Client: The target's only tryptophan lies in a site formed by helices. What does a minibinder need to fit there?

The target is a bacterial four-helix bundle protein, possibly just one domain: MKDFRDLKVWQKAVEFFETVVLDLEQFPKTEVVRIISGQVLRSASSISANIAEGYGRHKGAEYIHYLHIARGSTNESIDRYEKLKRLGYIDKKTFIDREGSLEEIRAMLTRMINRISE

The starting binder has 82 residues: MSDDEDLRERARRALERLEKSGDPDSRRLRIALRFLKFFLSNGDVQKDPFLRKHAQRYVAMVENLDDNGGDDDGDDAFAAAD

In silico complex, binder last:
Amino acid sequence: MKDFRDLKVWQKAVEFFETVVLDLEQFPKTEVVRIISGQVLRSASSISANIAEGYGRHKGAEYIHYLHIARGSTNESIDRYEKLKRLGYIDKKTFIDREGSLEEIRAMLTRMINRISE
Amino acid sequence: MSDDEDLRERARRALERLEKSGDPDSRRLRIALRFLKFFLSNGDVQKDPFLRKHAQRYVAMVENLDDNGGDDDGDDAFAAAD
């Protein structure tokens, strides 16, 4: 039986969430950072959660719906990391690395949506 | 009494255990420690359904350490990636 944990995109989404948790170690403990950190943790968690939820539905349209939500959460995560960069909490090199990971996830989700829609 | 209060208390106990054992060598235990610390300090995070699921996973992982506590080099207990 196939399991959502076998999906490469799910594995990458979980790894990204873990990377966010580790990035929190480096941030100052201010109210602005606390708010943004909560927002990015929520959006990062939503990526893998919606991939798993869609996988359990077994219907093409419902599966695609959850994959669209996951892709939207991927874009939200990019937005939050852009803000962290502009506020000076991560450097450009770190942002490019995190954005690259999220862009890979987004590309995988787009391919999955296109295949199921066919 | 509530399920919310139960998870928060379990998370507090799990964090205390991780901090008392010193720095965790396992990447997974270090992630659990950092996440639970942030989770307990942020009320909005405590209410988010996705983040509560992560907290439950990390708490369960720490609670299960006692079942393997007799095996000193049992670092593969969490190694499902390979």

Consultant: We can follow the binder's mutations, comparing each round with the parent sequence, the best design so far. Every structure and binding verdict is a prediction from a modeled interface, not a measurement.

Client: What does D48N+A81V do?

Consultant: Predicted affinity falls. Binder loop residue 48 still rests against target R42, and 81 makes no lasting contact either way. Losing a negative charge beside arginine may contribute, but neither mutation is isolated.

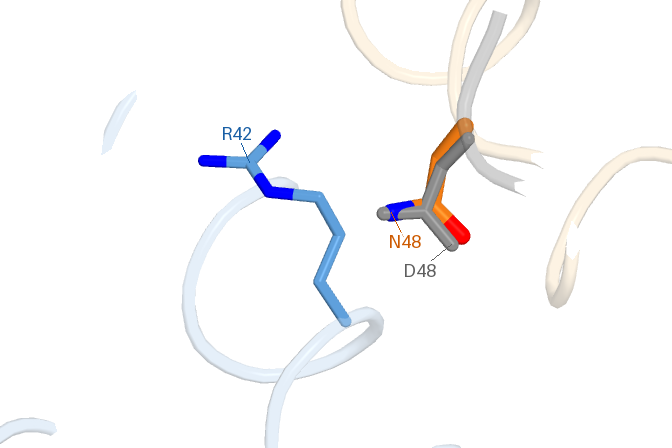
D48N beside target R42, with the old side chain gray, the new orange and target residues blue. In every panel, a dashed line is a polar contact in that particular model; only those that persist from model to model count as bonds in the text.

Client: And R34H+F35N+D44N+D48E?

Consultant: Predicted affinity is far lower, with no reliable pose. In the parent, the binder's second helix sets R34 against target V21 and E25, and F35 against target F17 and V21. Polar asparagine seems ill suited to that hydrophobic patch, though the mutations at 44 and 48, both near target R42, could also matter.

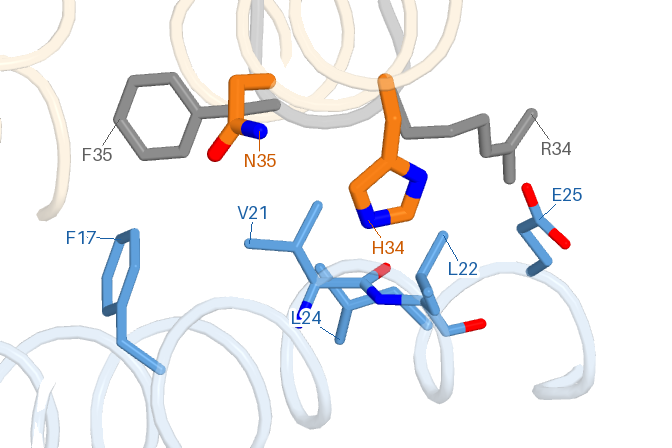
R34H+F35N laid onto the parent's pose, near target F17, V21 and E25.

Client: What about N42D+H54Y?

Consultant: Predicted affinity rises, and both are kept. Binder loop residue 42 turns its hydrogen bond with target R34 into a salt bridge. In the fourth helix, tyrosine replaces histidine against target F17 and packs on target S45 instead of hydrogen-bonding to it. Charge pairing and a larger ring could both help.

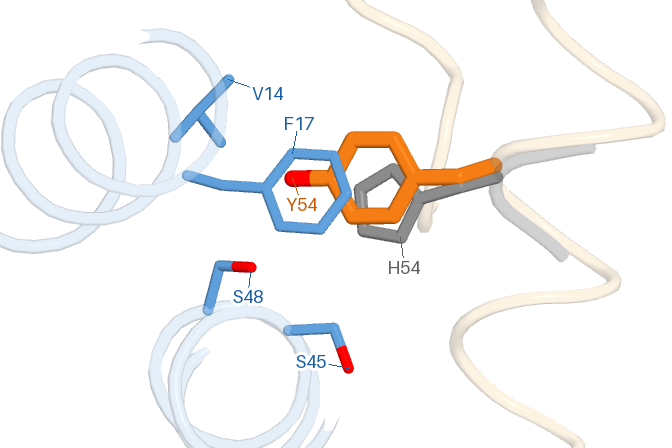
H54Y near target F17, S45 and S48.

Client: Next is D42N+R57W.

Consultant: Predicted affinity is about the same, so the parent stays. The salt bridge to target R34 goes, while binder W57 reaches target W10, where arginine had no stable contact. These may cancel, or both may matter little.

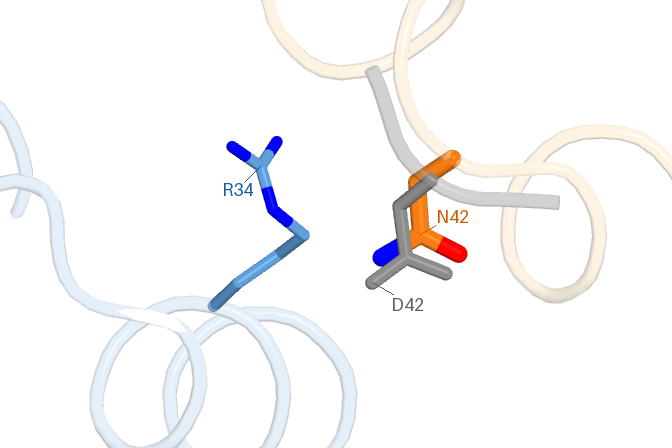
D42N beside target R34.

Client: How does R34G+V45L fare?

Consultant: Predicted affinity is higher, and this becomes the parent sequence. Glycine gives up binder R34's salt bridge with target E25, but L45, in the third helix, settles against target G38, which valine only grazed. A target glycine leaves room for a longer hydrophobic neighbor, which may explain the gain.

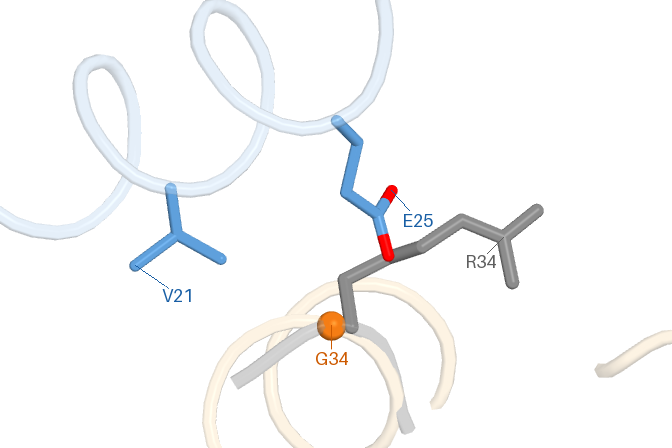
R34G near target V21 and E25.

Client: What happens with Y54K?

Consultant: Predicted affinity falls. Lysine still touches target F17, but loses tyrosine's packing on target S45 and its hydrogen bond to target S48. This spot appears to suit a broad ring tipped with a hydroxyl.

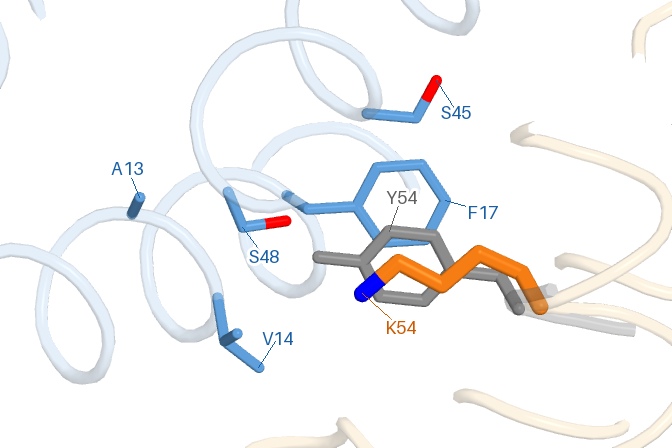
Y54K near target F17, S45 and S48.

Client: And G34A+L45K?

Consultant: Predicted affinity falls sharply, leaving no dependable pose. Lysine replaces the leucine on target G38, bringing positive charge near target R34 and R42. Repulsion is plausible, although the added methyl at binder 34 is not tested separately.

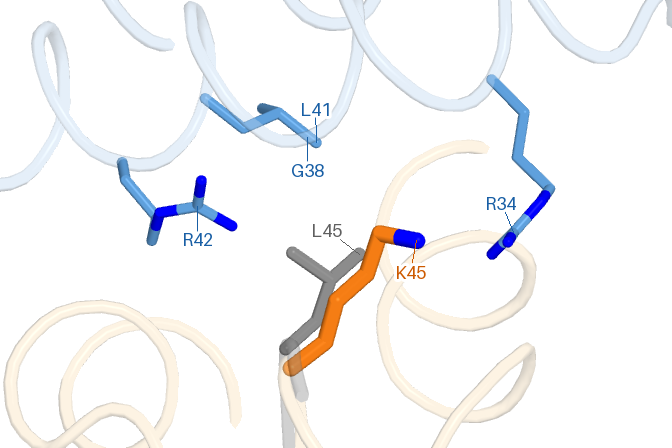
L45K among target R34, G38, L41 and R42.

Client: What about D48Q?

Consultant: Predicted affinity is much lower. Glutamine scarcely reaches target R42, where aspartate packed, and the pose shifts. Binder F38 leaves target L24 and E25, and binder L45 leaves target G38. The longer, neutral side chain may unsettle how the loop sits.

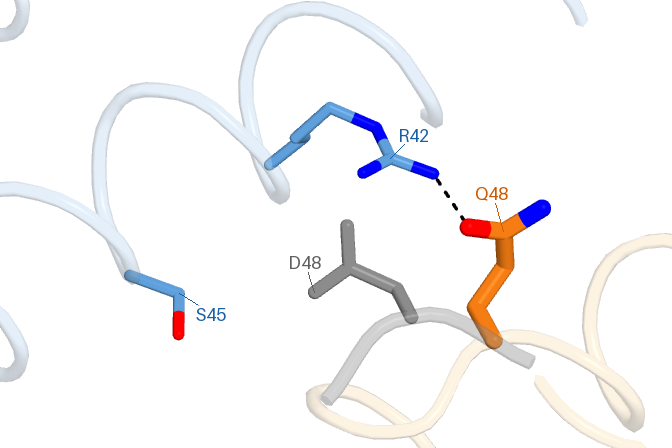
D48Q near target R42 and S45.

Client: Then I31M+F78L?

Consultant: There is a large fall in predicted affinity, and the placement becomes uncertain. The parent's I31, in the second helix, lies against target E18, V21 and L22, and its F78, in the fifth, against target F4 and W10. Either methionine's length or the missing ring could be responsible.

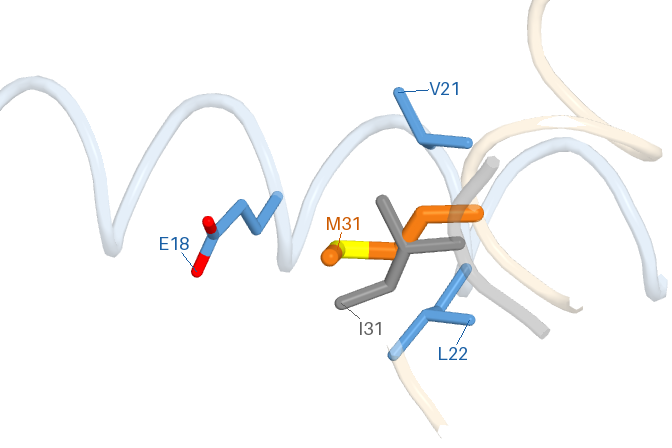
I31M near target E18, V21 and L22.

Client: How about D48N+F50L?

Consultant: Predicted affinity is lower. Binder N48 keeps its contact with target R42, while L50 holds target S45 and A49 but loses S46. Binder Y54 also loses its hydrogen bond to target S48, so the cost may spread along the fourth helix.

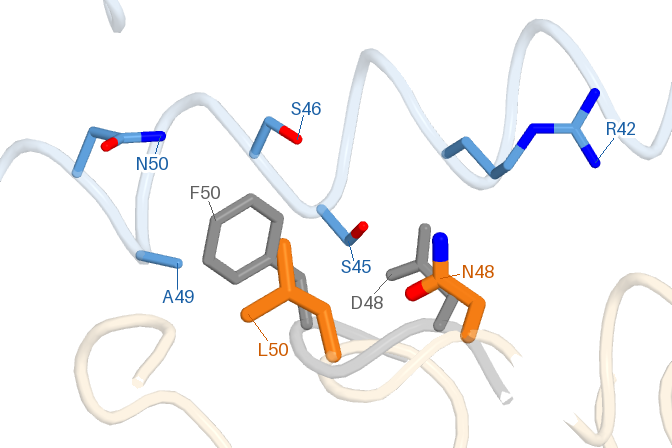
D48N+F50L near target R42, S45, S46 and A49.

Client: What does K53A+F78Q do?

Consultant: Predicted affinity falls. Binder K53 only brushed target E53, whereas F78 lay against target F4 and W10; neither replacement holds a contact. Trading aromatic packing for a polar amide is the likelier cause.

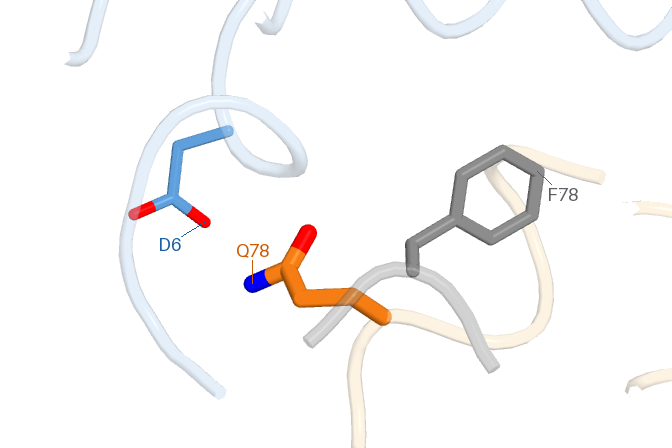
F78Q near target D6, with the old binder laid onto the new pose.

Client: And F38K+Y54M?

Consultant: The pair has lower predicted affinity. Binder F38 spanned target L24, E25, S37 and L41, but lysine keeps only L24. Methionine retains target F17 without tyrosine's contacts to target S45 and S48. A new salt bridge from binder D48 to target R42 apparently cannot offset the lost rings.

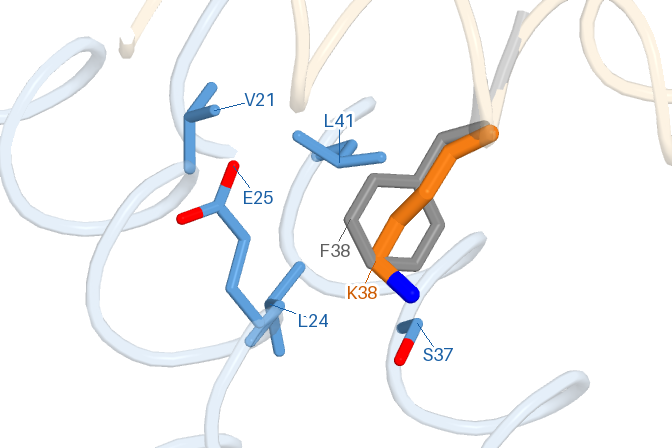
F38K near target L24, E25, S37 and L41.

Client: What about L33A+F35Y+D48L+Y58M?

Consultant: Predicted affinity falls. Binder Y35 still covers target F17 and V21, L48 still meets target R42, and 33 and 58 lose only glancing contacts. Binder L45 and L51 slip off target G38 and L41 respectively, suggesting looser seating, but no single mutation can be blamed.

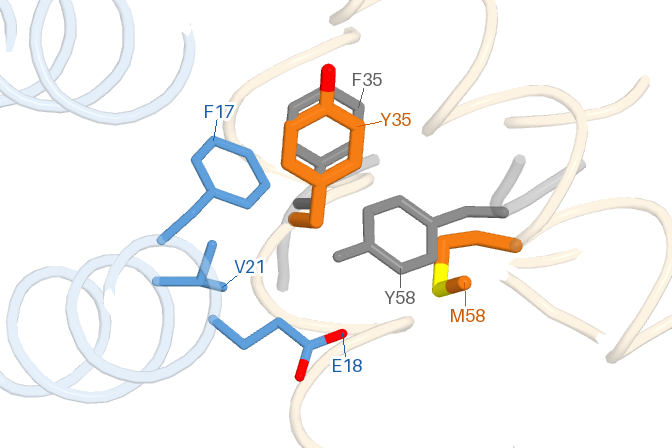
F35Y+Y58M near target F17, E18 and V21.

Client: Next is I31A.

Consultant: Predicted affinity rises, and the mutation carries forward. Alanine keeps target E18 but gives up V21 and L22. Meanwhile binder R27 gains a hydrogen bond to target T19, and binder R28 a salt bridge with target E18. The smaller side chain probably lets the helix settle so its arginines engage.

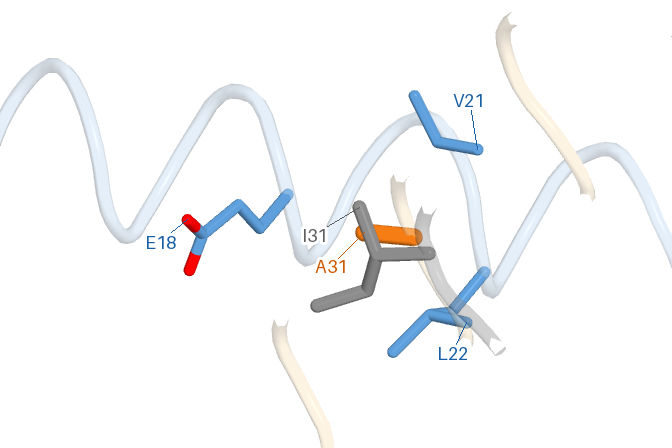
I31A near target E18, V21 and L22.

Client: And R27L+D48N?

Consultant: Predicted affinity is far lower, without a trustworthy pose. Binder R27 paired with target E18, hydrogen-bonded to T19 and leaned on L22. Leucine can supply neither polar interaction, a plausible cause, though the charge beside target R42 disappears too.

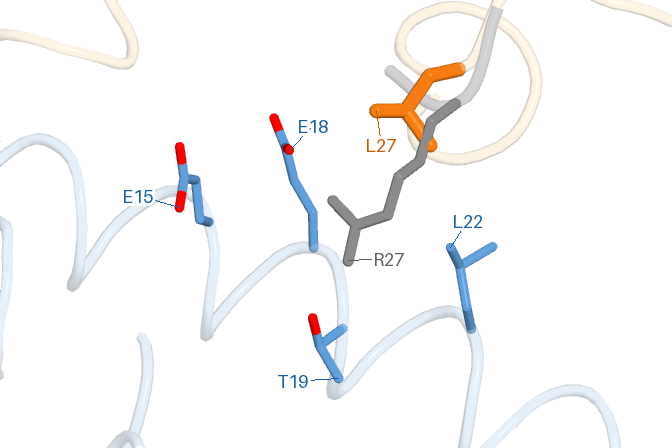
R27L laid onto the parent's pose, near target E18, T19 and L22.

Client: How does F50A+D76K+A79L+A81V fare?

Consultant: Predicted affinity is higher, giving a new parent sequence. Binder A50 keeps only target S45, releasing S46 and A49, and 76 stays out of contact. Near the binder's C-terminus, L79 adds packing on target W10, and the backbones of A80 and V81 join that of 79 in hydrogen-bonding to target R5. Better anchoring of this end may explain the rise, but the credit cannot be divided.

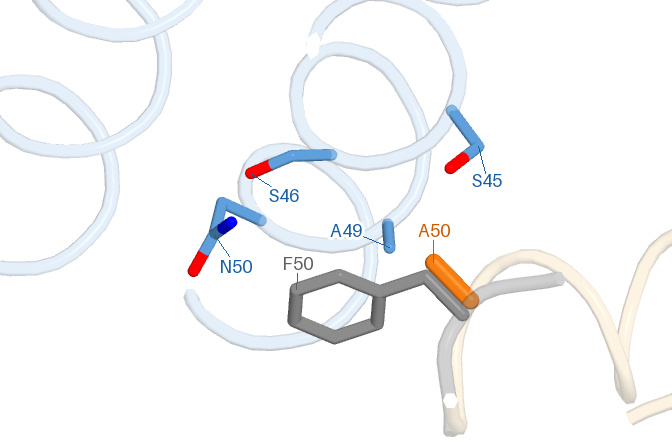
F50A near target S45, S46 and A49.

Client: What about F38I?

Consultant: Predicted affinity hardly changes, and phenylalanine stays. Isoleucine keeps target L41 while losing L24, suggesting that a hydrophobic side chain suffices without a ring.

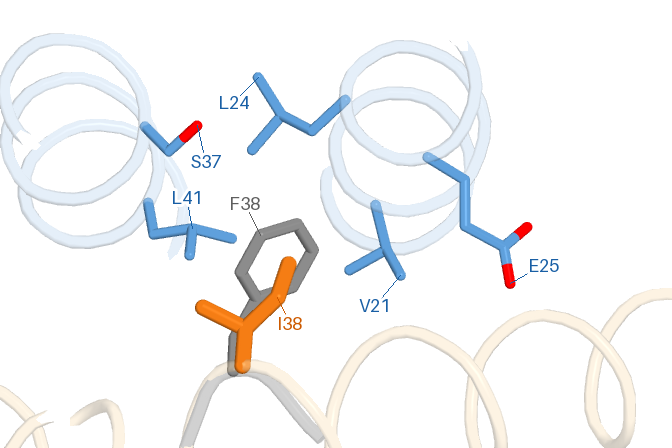
F38I near target L24 and L41.

Client: And D72G?

Consultant: Predicted affinity is essentially unchanged, so it is not adopted. This fifth-helix position has no persistent target contact with either residue.

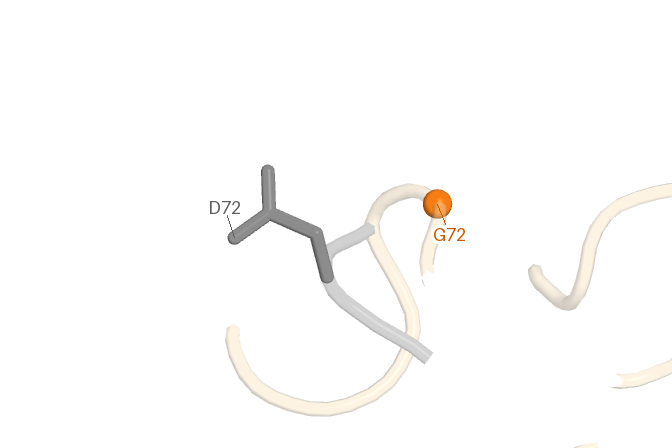
D72G, with no target residue close enough to draw.

Client: What does D48N+D72G do?

Consultant: Predicted affinity holds about level, and the parent stands. Binder N48 only skims target R42 and S45, and binder D82 loses its salt bridge to target R5. Since D72G alone is neutral, asparagine seems tolerated in this parent, so charge at 48 is not always needed.

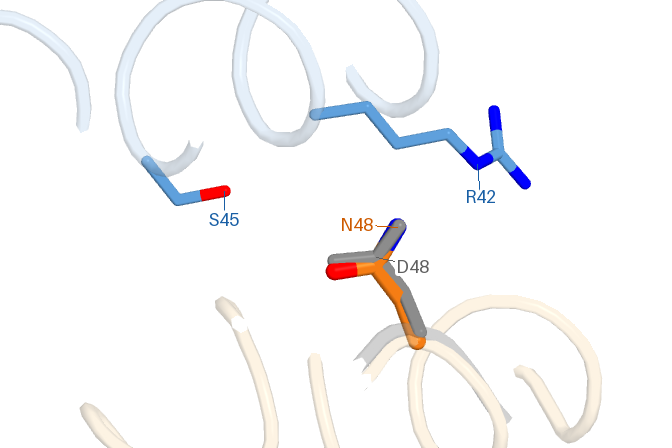
D48N near target R42 and S45.

Client: Which design comes out best overall?

Consultant: The one carrying I31A+R34G+N42D+V45L+F50A+H54Y+D76K+A79L+A81V. Its predicted affinity is far higher than at the start, and its interface is modeled with confidence.

Its sequence is: MSDDEDLRERARRALERLEKSGDPDSRRLRAALGFLKFFLSDGDLQKDPALRKYAQRYVAMVENLDDNGGDDDGDKAFLAVD

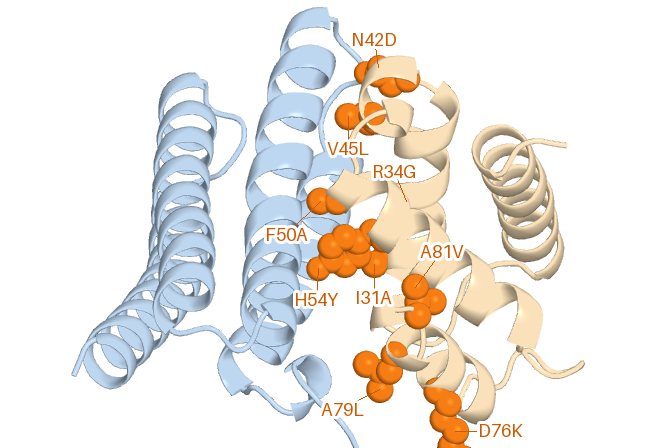
The final complex, target pale blue and binder pale orange, with side chains that differ from the start as orange spheres.

Client: So what does this target want from a binder?

Consultant: The predictions favor a hydrophobic center over target F17, V21, L24 and L41, supplied by binder F35, L51 and phenylalanine or isoleucine at 38. Tyrosine at 54 covers target F17 and reaches S48. A small residue at 31 seems to let binder R27 and R28 engage target T19 and E18.

Near target R34 and R42, they favor aspartate at binder 42 and 48, though asparagine can be tolerated at either. At the far end, they favor hydrophobic residues at 78 and 79 against target V14 and W10, with backbone hydrogen bonds to target R5; that evidence comes from combined mutations.

The clearest things to avoid are lysine at 54, glutamine at 48 and bulk at 31. Less certainly, the predictions also disfavor lysine at 38 or 45, polar amides at 35 or 78, and losing arginine at 27.